# Reviewing a nanobody against cytochrome b pre-mRNA-processing protein 3

The nanobody covered a mostly helical surface of cytochrome b pre-mRNA-processing protein 3 from Rhodobacterales, where isoleucine and methionine side chains lay among polar neighbours.

Target sequence: MSKKPKNKGVGASSVKAMLVQYSCPLPYHQVRARFMGNIATPDIAASPMQEIQRIWNNNLPTFESKSEADEFFGVLIQGLWNGLSSHQKLTDPFKLGRIATAPASLEYLNRLSRVRREEIEGFVDGLFGDKEELDLPESAHKAVSILGEMRSIFAATEQLADQQASVDTMTETIRHFQQMTRIAETEINAVIQSCKKARAQTLETLPMDRPGTLH

Starting nanobody: QVQLVESGGGLVQAGGSLRLSCAASGRTIDDLTVGWFRQAPGKEREIVGAIHGRIGLEYYADSVRGRVTISRDYAQNTVYLQMNSLKPEDTAVYYCAASDNPILFLSRKPESYDYWGQGTQVTVSS

Modelled complex:
């Protein structure tokens, strides 16, 4: 049963606190991106419950009561997963997490690179779930390829943060990464929309009817 | 092992347009950052602009911003530099360069690029 929060839903603070309480192996921004991928996936077998289990490496916490378990899943699903479903609407596109602007430094470059890499990895992991291959629409396949290249760039830059880099190189790289963040958002939303469109077309081919004007 | 071959240079009047081509072989341009550089007589080689082949992120030097466009043709494995409103100051040898180093993609410095073409002369007359 879908129900909008009354301007006072379970918020990011509650979700973050719960991730710490139960020793989540992933940071909040990676869980958030992973849920977005799980929502976007064309895999009809996918579910938020399965994705929560996978986040804890199929080793969920032991709960002392049904009430504790209900709160754990309730906070994750109602506090994060359900809210992300709105990004399937064209009027509410998904955006990557905000990272506060800072002067150029190896520390800032490392933090920016790591968060963006973890978000991209999270989204792709959620999209694929436990499958090695998915039957993606062509535009989603292309978008995932671009995201993979961006993930590699961010990963390589994390390795640079263990080596001295000139200030000019760091400043230019930070500028490009800010532009890359916007491109990543475009590609993630292309996956969301194309997979939603593919599911709509599949529904139109059910035995009772033929697709109308959609092709 | 990447080979780059520029073409399309020549003599053009000020205000004119010219399109340079950089045909790549050995590697697909999807896996490369391709930069256009130029070197005027008595000056150091300077970046004109660059494009990441897969991501499509573009960079243009301030001296040419608004007058040049870089584009890709995956089927021909070619990158183009379209130059409009050409000025005598644009007279130079133009070079295509490529790099597969993700840390330095779109770098403005020539030493960040591993592969270079032979260059093509562009001359803009008054």
């Amino acid at each position: 049963m879908s129900k909008k929060p009354k301007n006072k839903g379970v918020g990011a603070s509650s979700v973050k606190a719960m991730l710490v309480q139960y020793s989540c192996p992933l940071p909040y921004h990676q869980v958030r991106a992973r849920f977005m991928g799980n929502i976007a996936t064309p895999d009809i077998a996918a579910s938020p419950m399965q994705e929560i289990q996978r986040i804890w490496n199929n080793n969920l916490p032991t709960f002392e009561s049904k009430s504790e378990a209900d709160e754990f899943f309730g906070v994750l699903i109602q506090g994060l997963w359900n809210g992300l479903s709105s990004h399937q609407k064209l009027t509410d596109p998904f955006k990557l997490g905000r990272i506060a602007t800072a002067p150029a430094s190896l520390e800032y470059l490392n933090r920016l690179s790591r968060v963006r890499r973890e978000e991209i990895e999270g989204f792709v992991d959620g999209l694929f779930g436990d499958k090695e291959e998915l039957d993606l629409p062509e535009s989603a396949h292309k978008a995932v390829s671009i995201l993979g290249e961006m993930r590699s760039i961010f990963a390589a830059t994390e390795q640079l943060a263990d080596q001295q880099a000139s200030v000019d190189t760091m400043t230019e790289t930070i500028r490009h990464f800010q532009q890359m963040t916007r491109i990543a958002e475009t590609e993630i939303n292309a996956v969301i929309q194309s997979c939603k469109k593919a599911r709509a077309q599949t529904l139109e081919t059910l035995p009772m009817d033929r697709p109308g004007t959609l092709h | 092992q990447v080979q780059l071959v520029e073409s399309g240079g020549g003599l053009v009047q000020a205000g004119g347009s010219l399109r340079l081509s950089c045909a790549a072989s050995g590697r697909t341009i999807d896996d490369l950052t391709v930069g256009w550089f130029r070197q005027a007589p008595g000056k150091e080689r300077e970046i004109v602009g660059a494009i990441h082949g897969r991501i499509g992120l573009e960079y243009y030097a301030d001296s040419v911003r608004g007058r040049v466009t870089i584009s890709r043709d995956y089927a021909q494995n070619t990158v183009y530099l379209q130059m409009n409103s050409l000025k005598p100051e644009d007279t130079a040898v133009y070079y295509c360069a490529a790099s597969d180093n993700p840390i330095l993609f779109l770098s403005r410095k020539p030493e960040s690029y591993d592969y270079w073409g032979q260059g093509t002369q562009v001359t803009v007359s008054s």

Initially, binder CDR2 residues H52, R54, I55 and L57 met target residues including E149, M150, H176 and I183, while CDR3 residues P102 to L106 reached I153, A156 and nearby side chains. Numbering is sequential along each chain and follows no antibody scheme. All structures were predicted, and all outcomes were computed from them rather than measured. Each candidate was compared with the parent sequence, the best design at that point.

## L106Q

The CDR3 substitution L106Q ranked far worse. Binder L106 had rested against target H176, and with glutamine the nanobody could not be placed reliably. A polar amide may have been a poor replacement for that nonpolar contact.

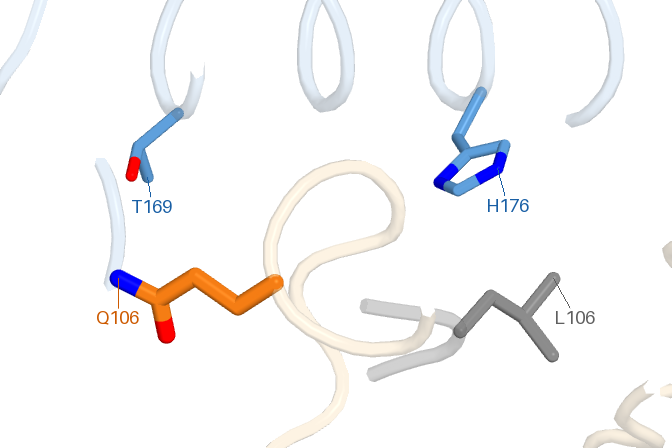
L106Q is overlaid on the earlier pose near target T169 and H176, with the old side chain gray, the new one orange and target residues blue. Throughout, dashed lines are the polar contacts of just the one model drawn; the text goes by what most predictions agree on, which may be fewer bonds.

## L106S

Serine at the same position ranked worse. Leucine's contact with target H176 again gave way to an uncertain pose, suggesting that a small polar group could not stand in for it either.

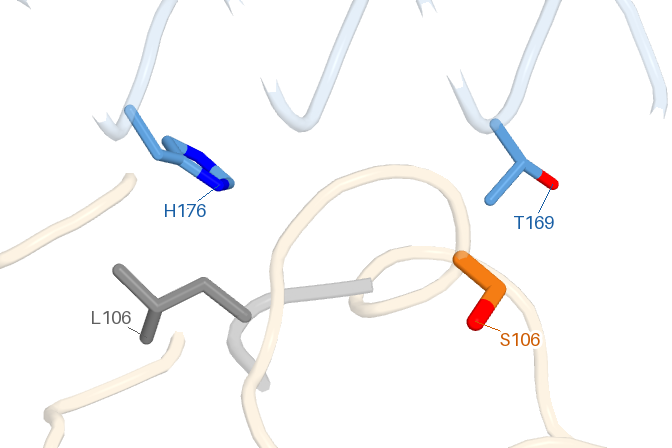
L106S is overlaid on the earlier pose beside target T169 and H176.

## R108H

R108H, in CDR3, left the ranking essentially unchanged and was not kept. Arginine had grazed target E172, whereas histidine grazed H176. The pose shifted: binder Y59 and L106 gained packing on target E172 and T173, while binder P102 and F105 lost target I153 and M180. These changes may have cancelled out.

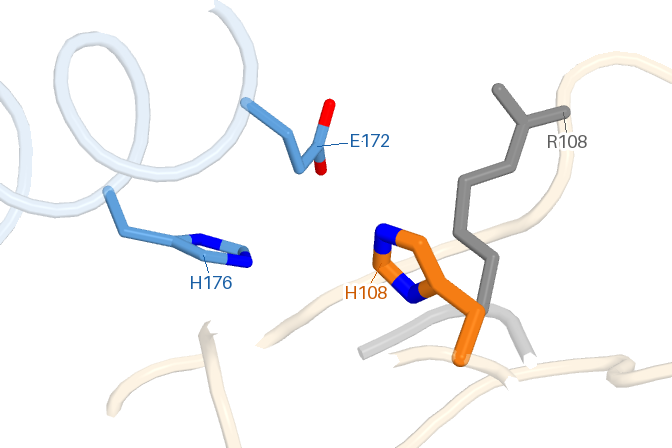
R108H is shown with target E172 and H176.

## L106R

With L106R, the candidate ranked far worse. No dependable pose remained to show what replaced the contact with target H176. Polar replacements of quite different sizes had now fared poorly, pointing to a preference for nonpolar character here.

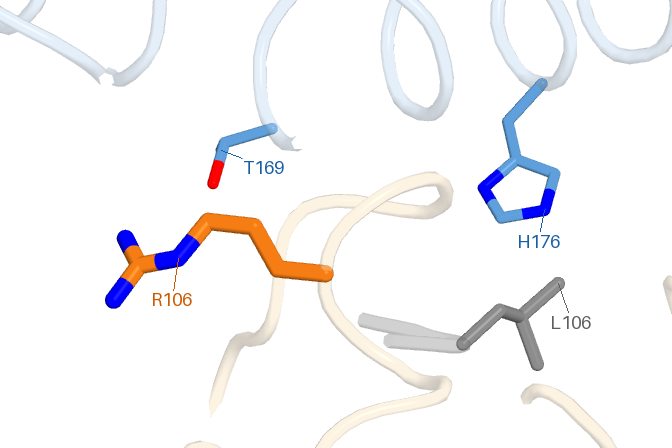
L106R is overlaid on the earlier pose near target T169 and H176.

## R54L

R54L, in CDR2, ranked better and entered the parent sequence. Leucine kept arginine's packing against target I146 and E149 but gave up its hydrogen bond to S145. That bond was apparently dispensable, perhaps because hydrocarbon packing beside I146 mattered more.

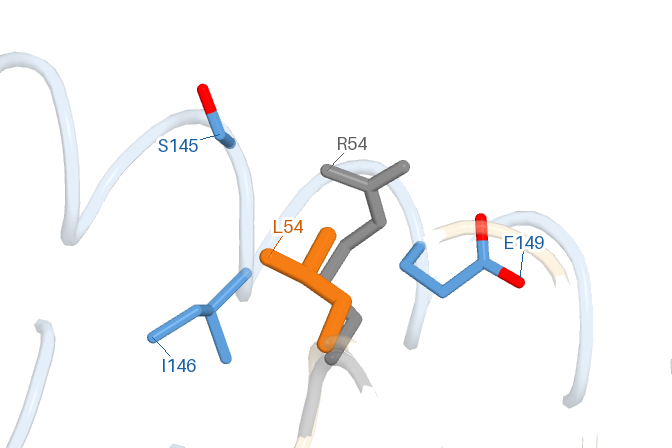
R54L is shown with target S145, I146 and E149.

## P102L

The CDR3 substitution P102L was expected to hurt. Proline had sat against target I153 and A156, but leucine found no lasting contact, although binder Y59 gained one with target H176. Proline's rigid ring may have held the loop in a shape suited to the helix.

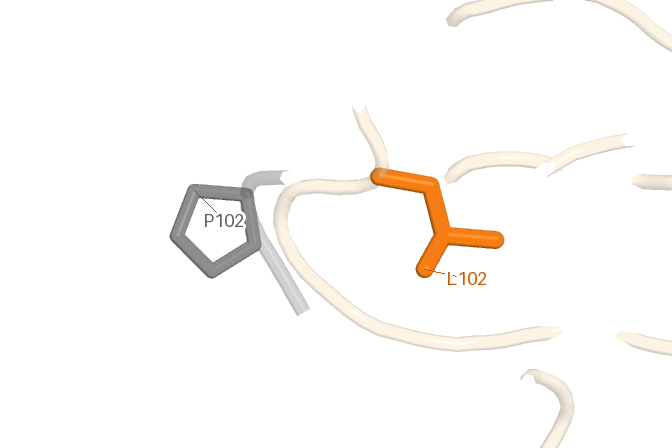
P102L is shown with the old binder laid onto the new pose and no target residue near enough to draw.

## L32Y+H52R

Pairing L32Y in CDR1 with H52R in CDR2 ranked far worse. Binder L32 had made no persistent target contact, while H52 had packed against and hydrogen-bonded to target E149. The new pose was uncertain. Disruption at E149 was plausible, but neither substitution was tested alone.

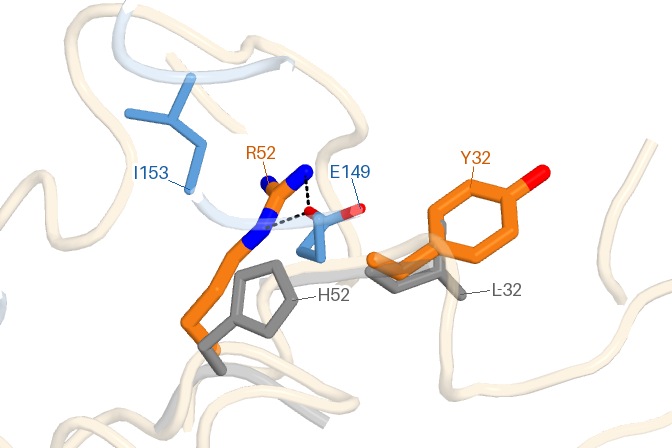
L32Y+H52R is shown with target E149 and I153.

## L54V

Shortening CDR2 residue 54 through L54V was expected to hurt badly. Leucine had reached target I146 and E149, whereas valine yielded no trustworthy placement. Its shorter side chain, branched close to the backbone, may have lacked the necessary reach.

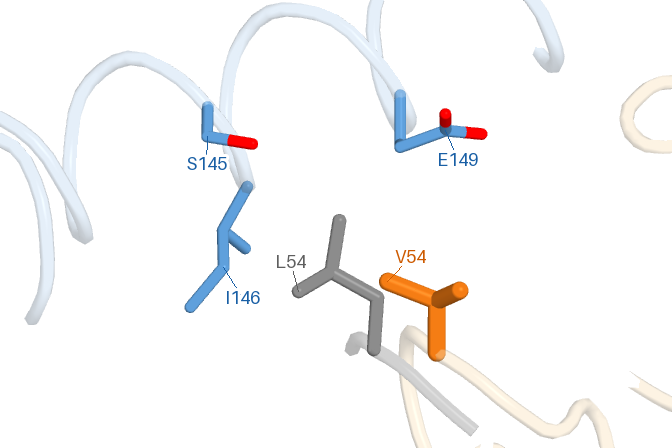
L54V appears beside target S145, I146 and E149.

## F105Y+S107D

The CDR3 pair F105Y+S107D ranked worse. In the parent sequence, F105 only brushed target H176, and tyrosine brushed both T173 and H176. Binder position 107 had no stable contact either way. Elsewhere, binder P102 lost target I153 and A156, and framework R65 approached the likewise positive target R175. Either substitution could have caused these shifts.

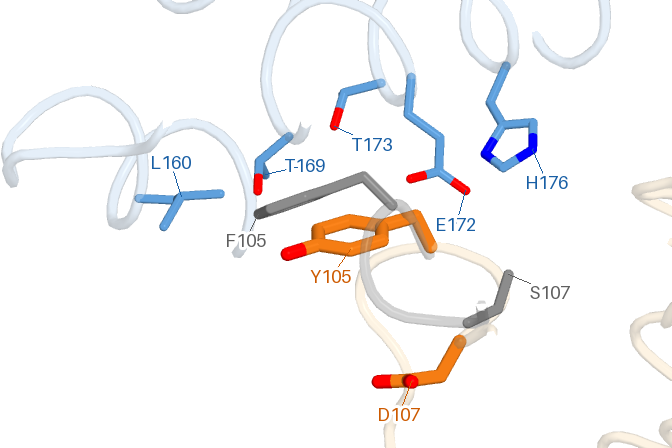
F105Y+S107D is shown with target L160, T169, E172, T173 and H176.

## L57W+R108H

Together, L57W in CDR2 and R108H in CDR3 were expected to help, and both were carried forward. Leucine had contacted target H176 and Q179; tryptophan lay against H176 and M180, suitable partners for a broad aromatic ring. Binder E58 gained a backbone hydrogen bond to target Q179, and binder Y59 met target H176, although binder D62 neared the similarly negative target E172.

Binder position 108 gained only a glancing contact with target H176. Since R108H alone had been neutral earlier, tryptophan was the likelier source of the gain.

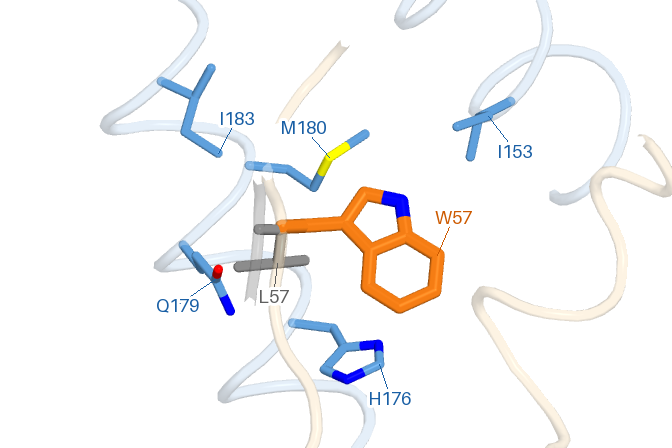
L57W is shown among target I153, H176, Q179, M180 and I183.

## H52W

H52W, in CDR2, ranked far worse. Histidine had packed against target E149, and tryptophan left the binding pose unresolved. The site may have had little room for a larger side chain, which would also fit the candidate containing H52R.

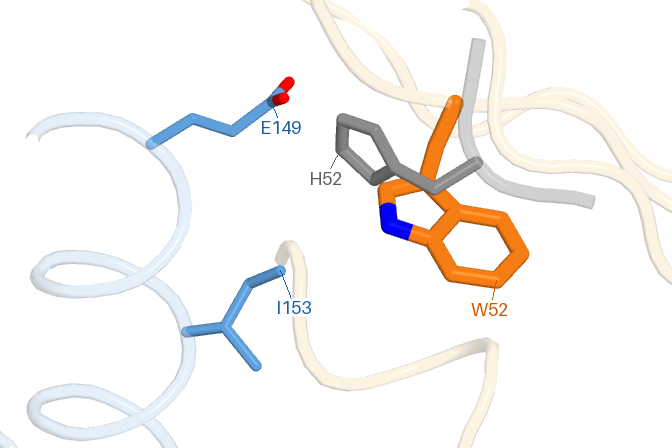
H52W appears with target E149 and I153.

## L54K

The CDR2 candidate L54K ranked better and became the parent sequence. Lysine retained the packing on target I146 and E149 and added a hydrogen bond to S145, while binder L106 lost target T157. Its long, flexible chain probably supplied reach, with a positive tip suited to the acidic E149 nearby. Arginine had made the same contacts in an earlier background yet ranked below leucine, so contacts alone did not explain lysine's advantage.

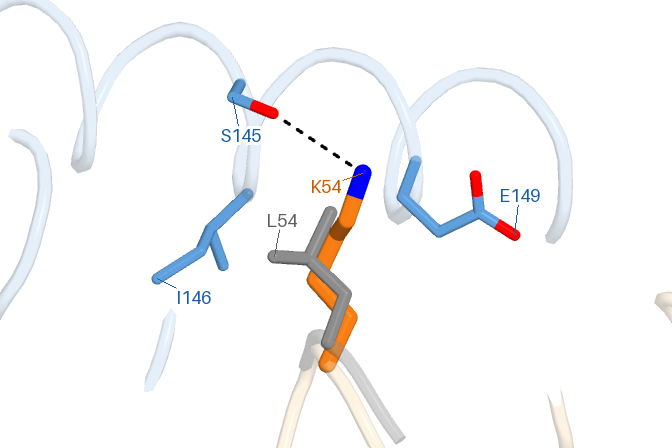
L54K is shown beside target S145, I146 and E149.

## W57L+I103N

Combining W57L in CDR2 with I103N in CDR3 was expected to hurt greatly. Leucine kept target H176 and M180 and added Q179. Isoleucine had packed against target A156, T157 and L160, but asparagine merely skimmed S152, I153 and A156. Binder K54 also lost target S145 and I146, and binder I55 traded target I153 for I146. This candidate alone could not apportion the damage.

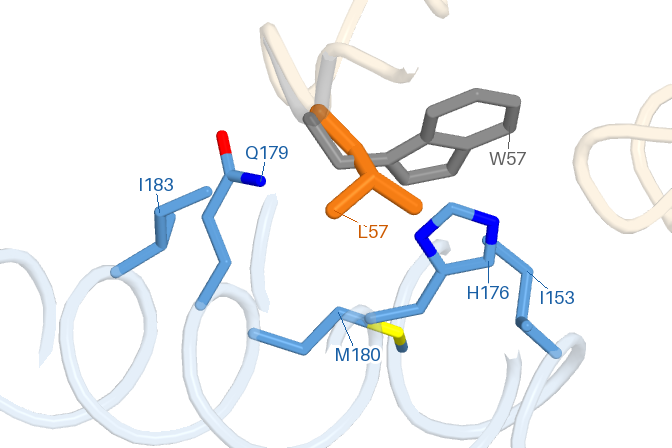
W57L is shown with target I153, H176, Q179, M180 and I183.

## I103N

On its own, I103N ranked worse. Packing against target A156, T157 and L160 dwindled to a light touch on L160, suggesting that an amide suited this largely nonpolar patch poorly. Binder F105 and L106 lost target F177 and T173 respectively, though binder H108 gained target E172.

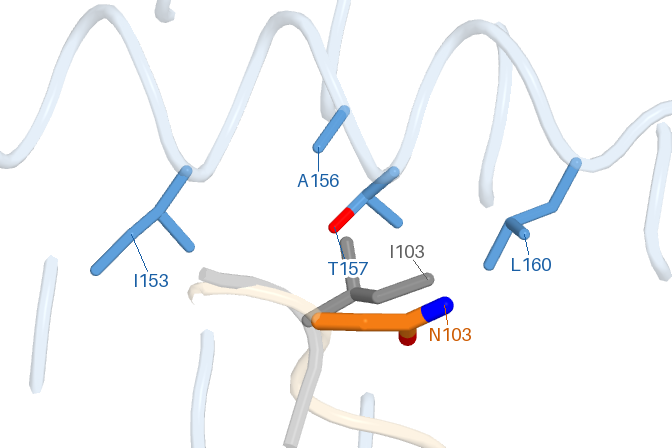
I103N appears with target I153, A156, T157 and L160.

## W57L

W57L alone ranked far worse, supporting tryptophan's role in the earlier gain. Leucine touched target Q179 and I183 as well as H176 and M180, so its own contacts did not explain the drop. However, binder I55 and F105 both lost target I153, and F105 also lost target F177. The large ring may have helped seat both loops.

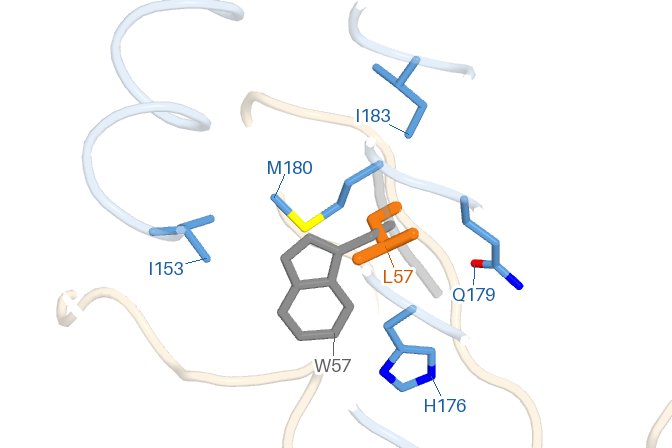
W57L is drawn among target I153, H176, Q179, M180 and I183.

## R54K+L57W+R108H

The best design carried R54K+L57W+R108H and ranked far better than the start, with a confidently predicted interface.

Final sequence: QVQLVESGGGLVQAGGSLRLSCAASGRTIDDLTVGWFRQAPGKEREIVGAIHGKIGWEYYADSVRGRVTISRDYAQNTVYLQMNSLKPEDTAVYYCAASDNPILFLSHKPESYDYWGQGTQVTVSS

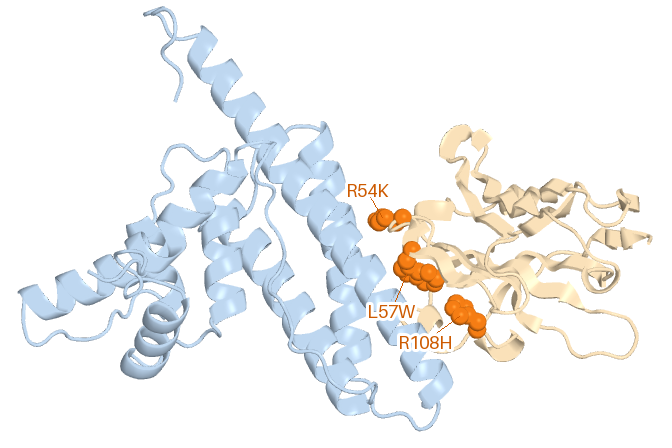
The final complex is shown with the target pale blue, the binder pale orange and the side chains of R54K+L57W+R108H as orange spheres.

## What the predictions favored

In binder CDR2, the predictions favored a large aromatic at position 57, against target H176 and M180, and a side chain with reach at 54, preferably lysine, beside target S145, I146 and E149. Binder H52 was best left alone. In CDR3, they favored proline at 102 and nonpolar side chains at 103 and 106, while histidine at 108 appeared optional.

Binder I55 and F105 also packed around target I153 in the final model, and framework R65 formed a salt bridge with target E172, but none was varied alone. The changes to avoid were leucine at binder positions 57 or 102, valine at 54, extra bulk at 52, polar residues at 103 or 106, and the pair F105Y+S107D.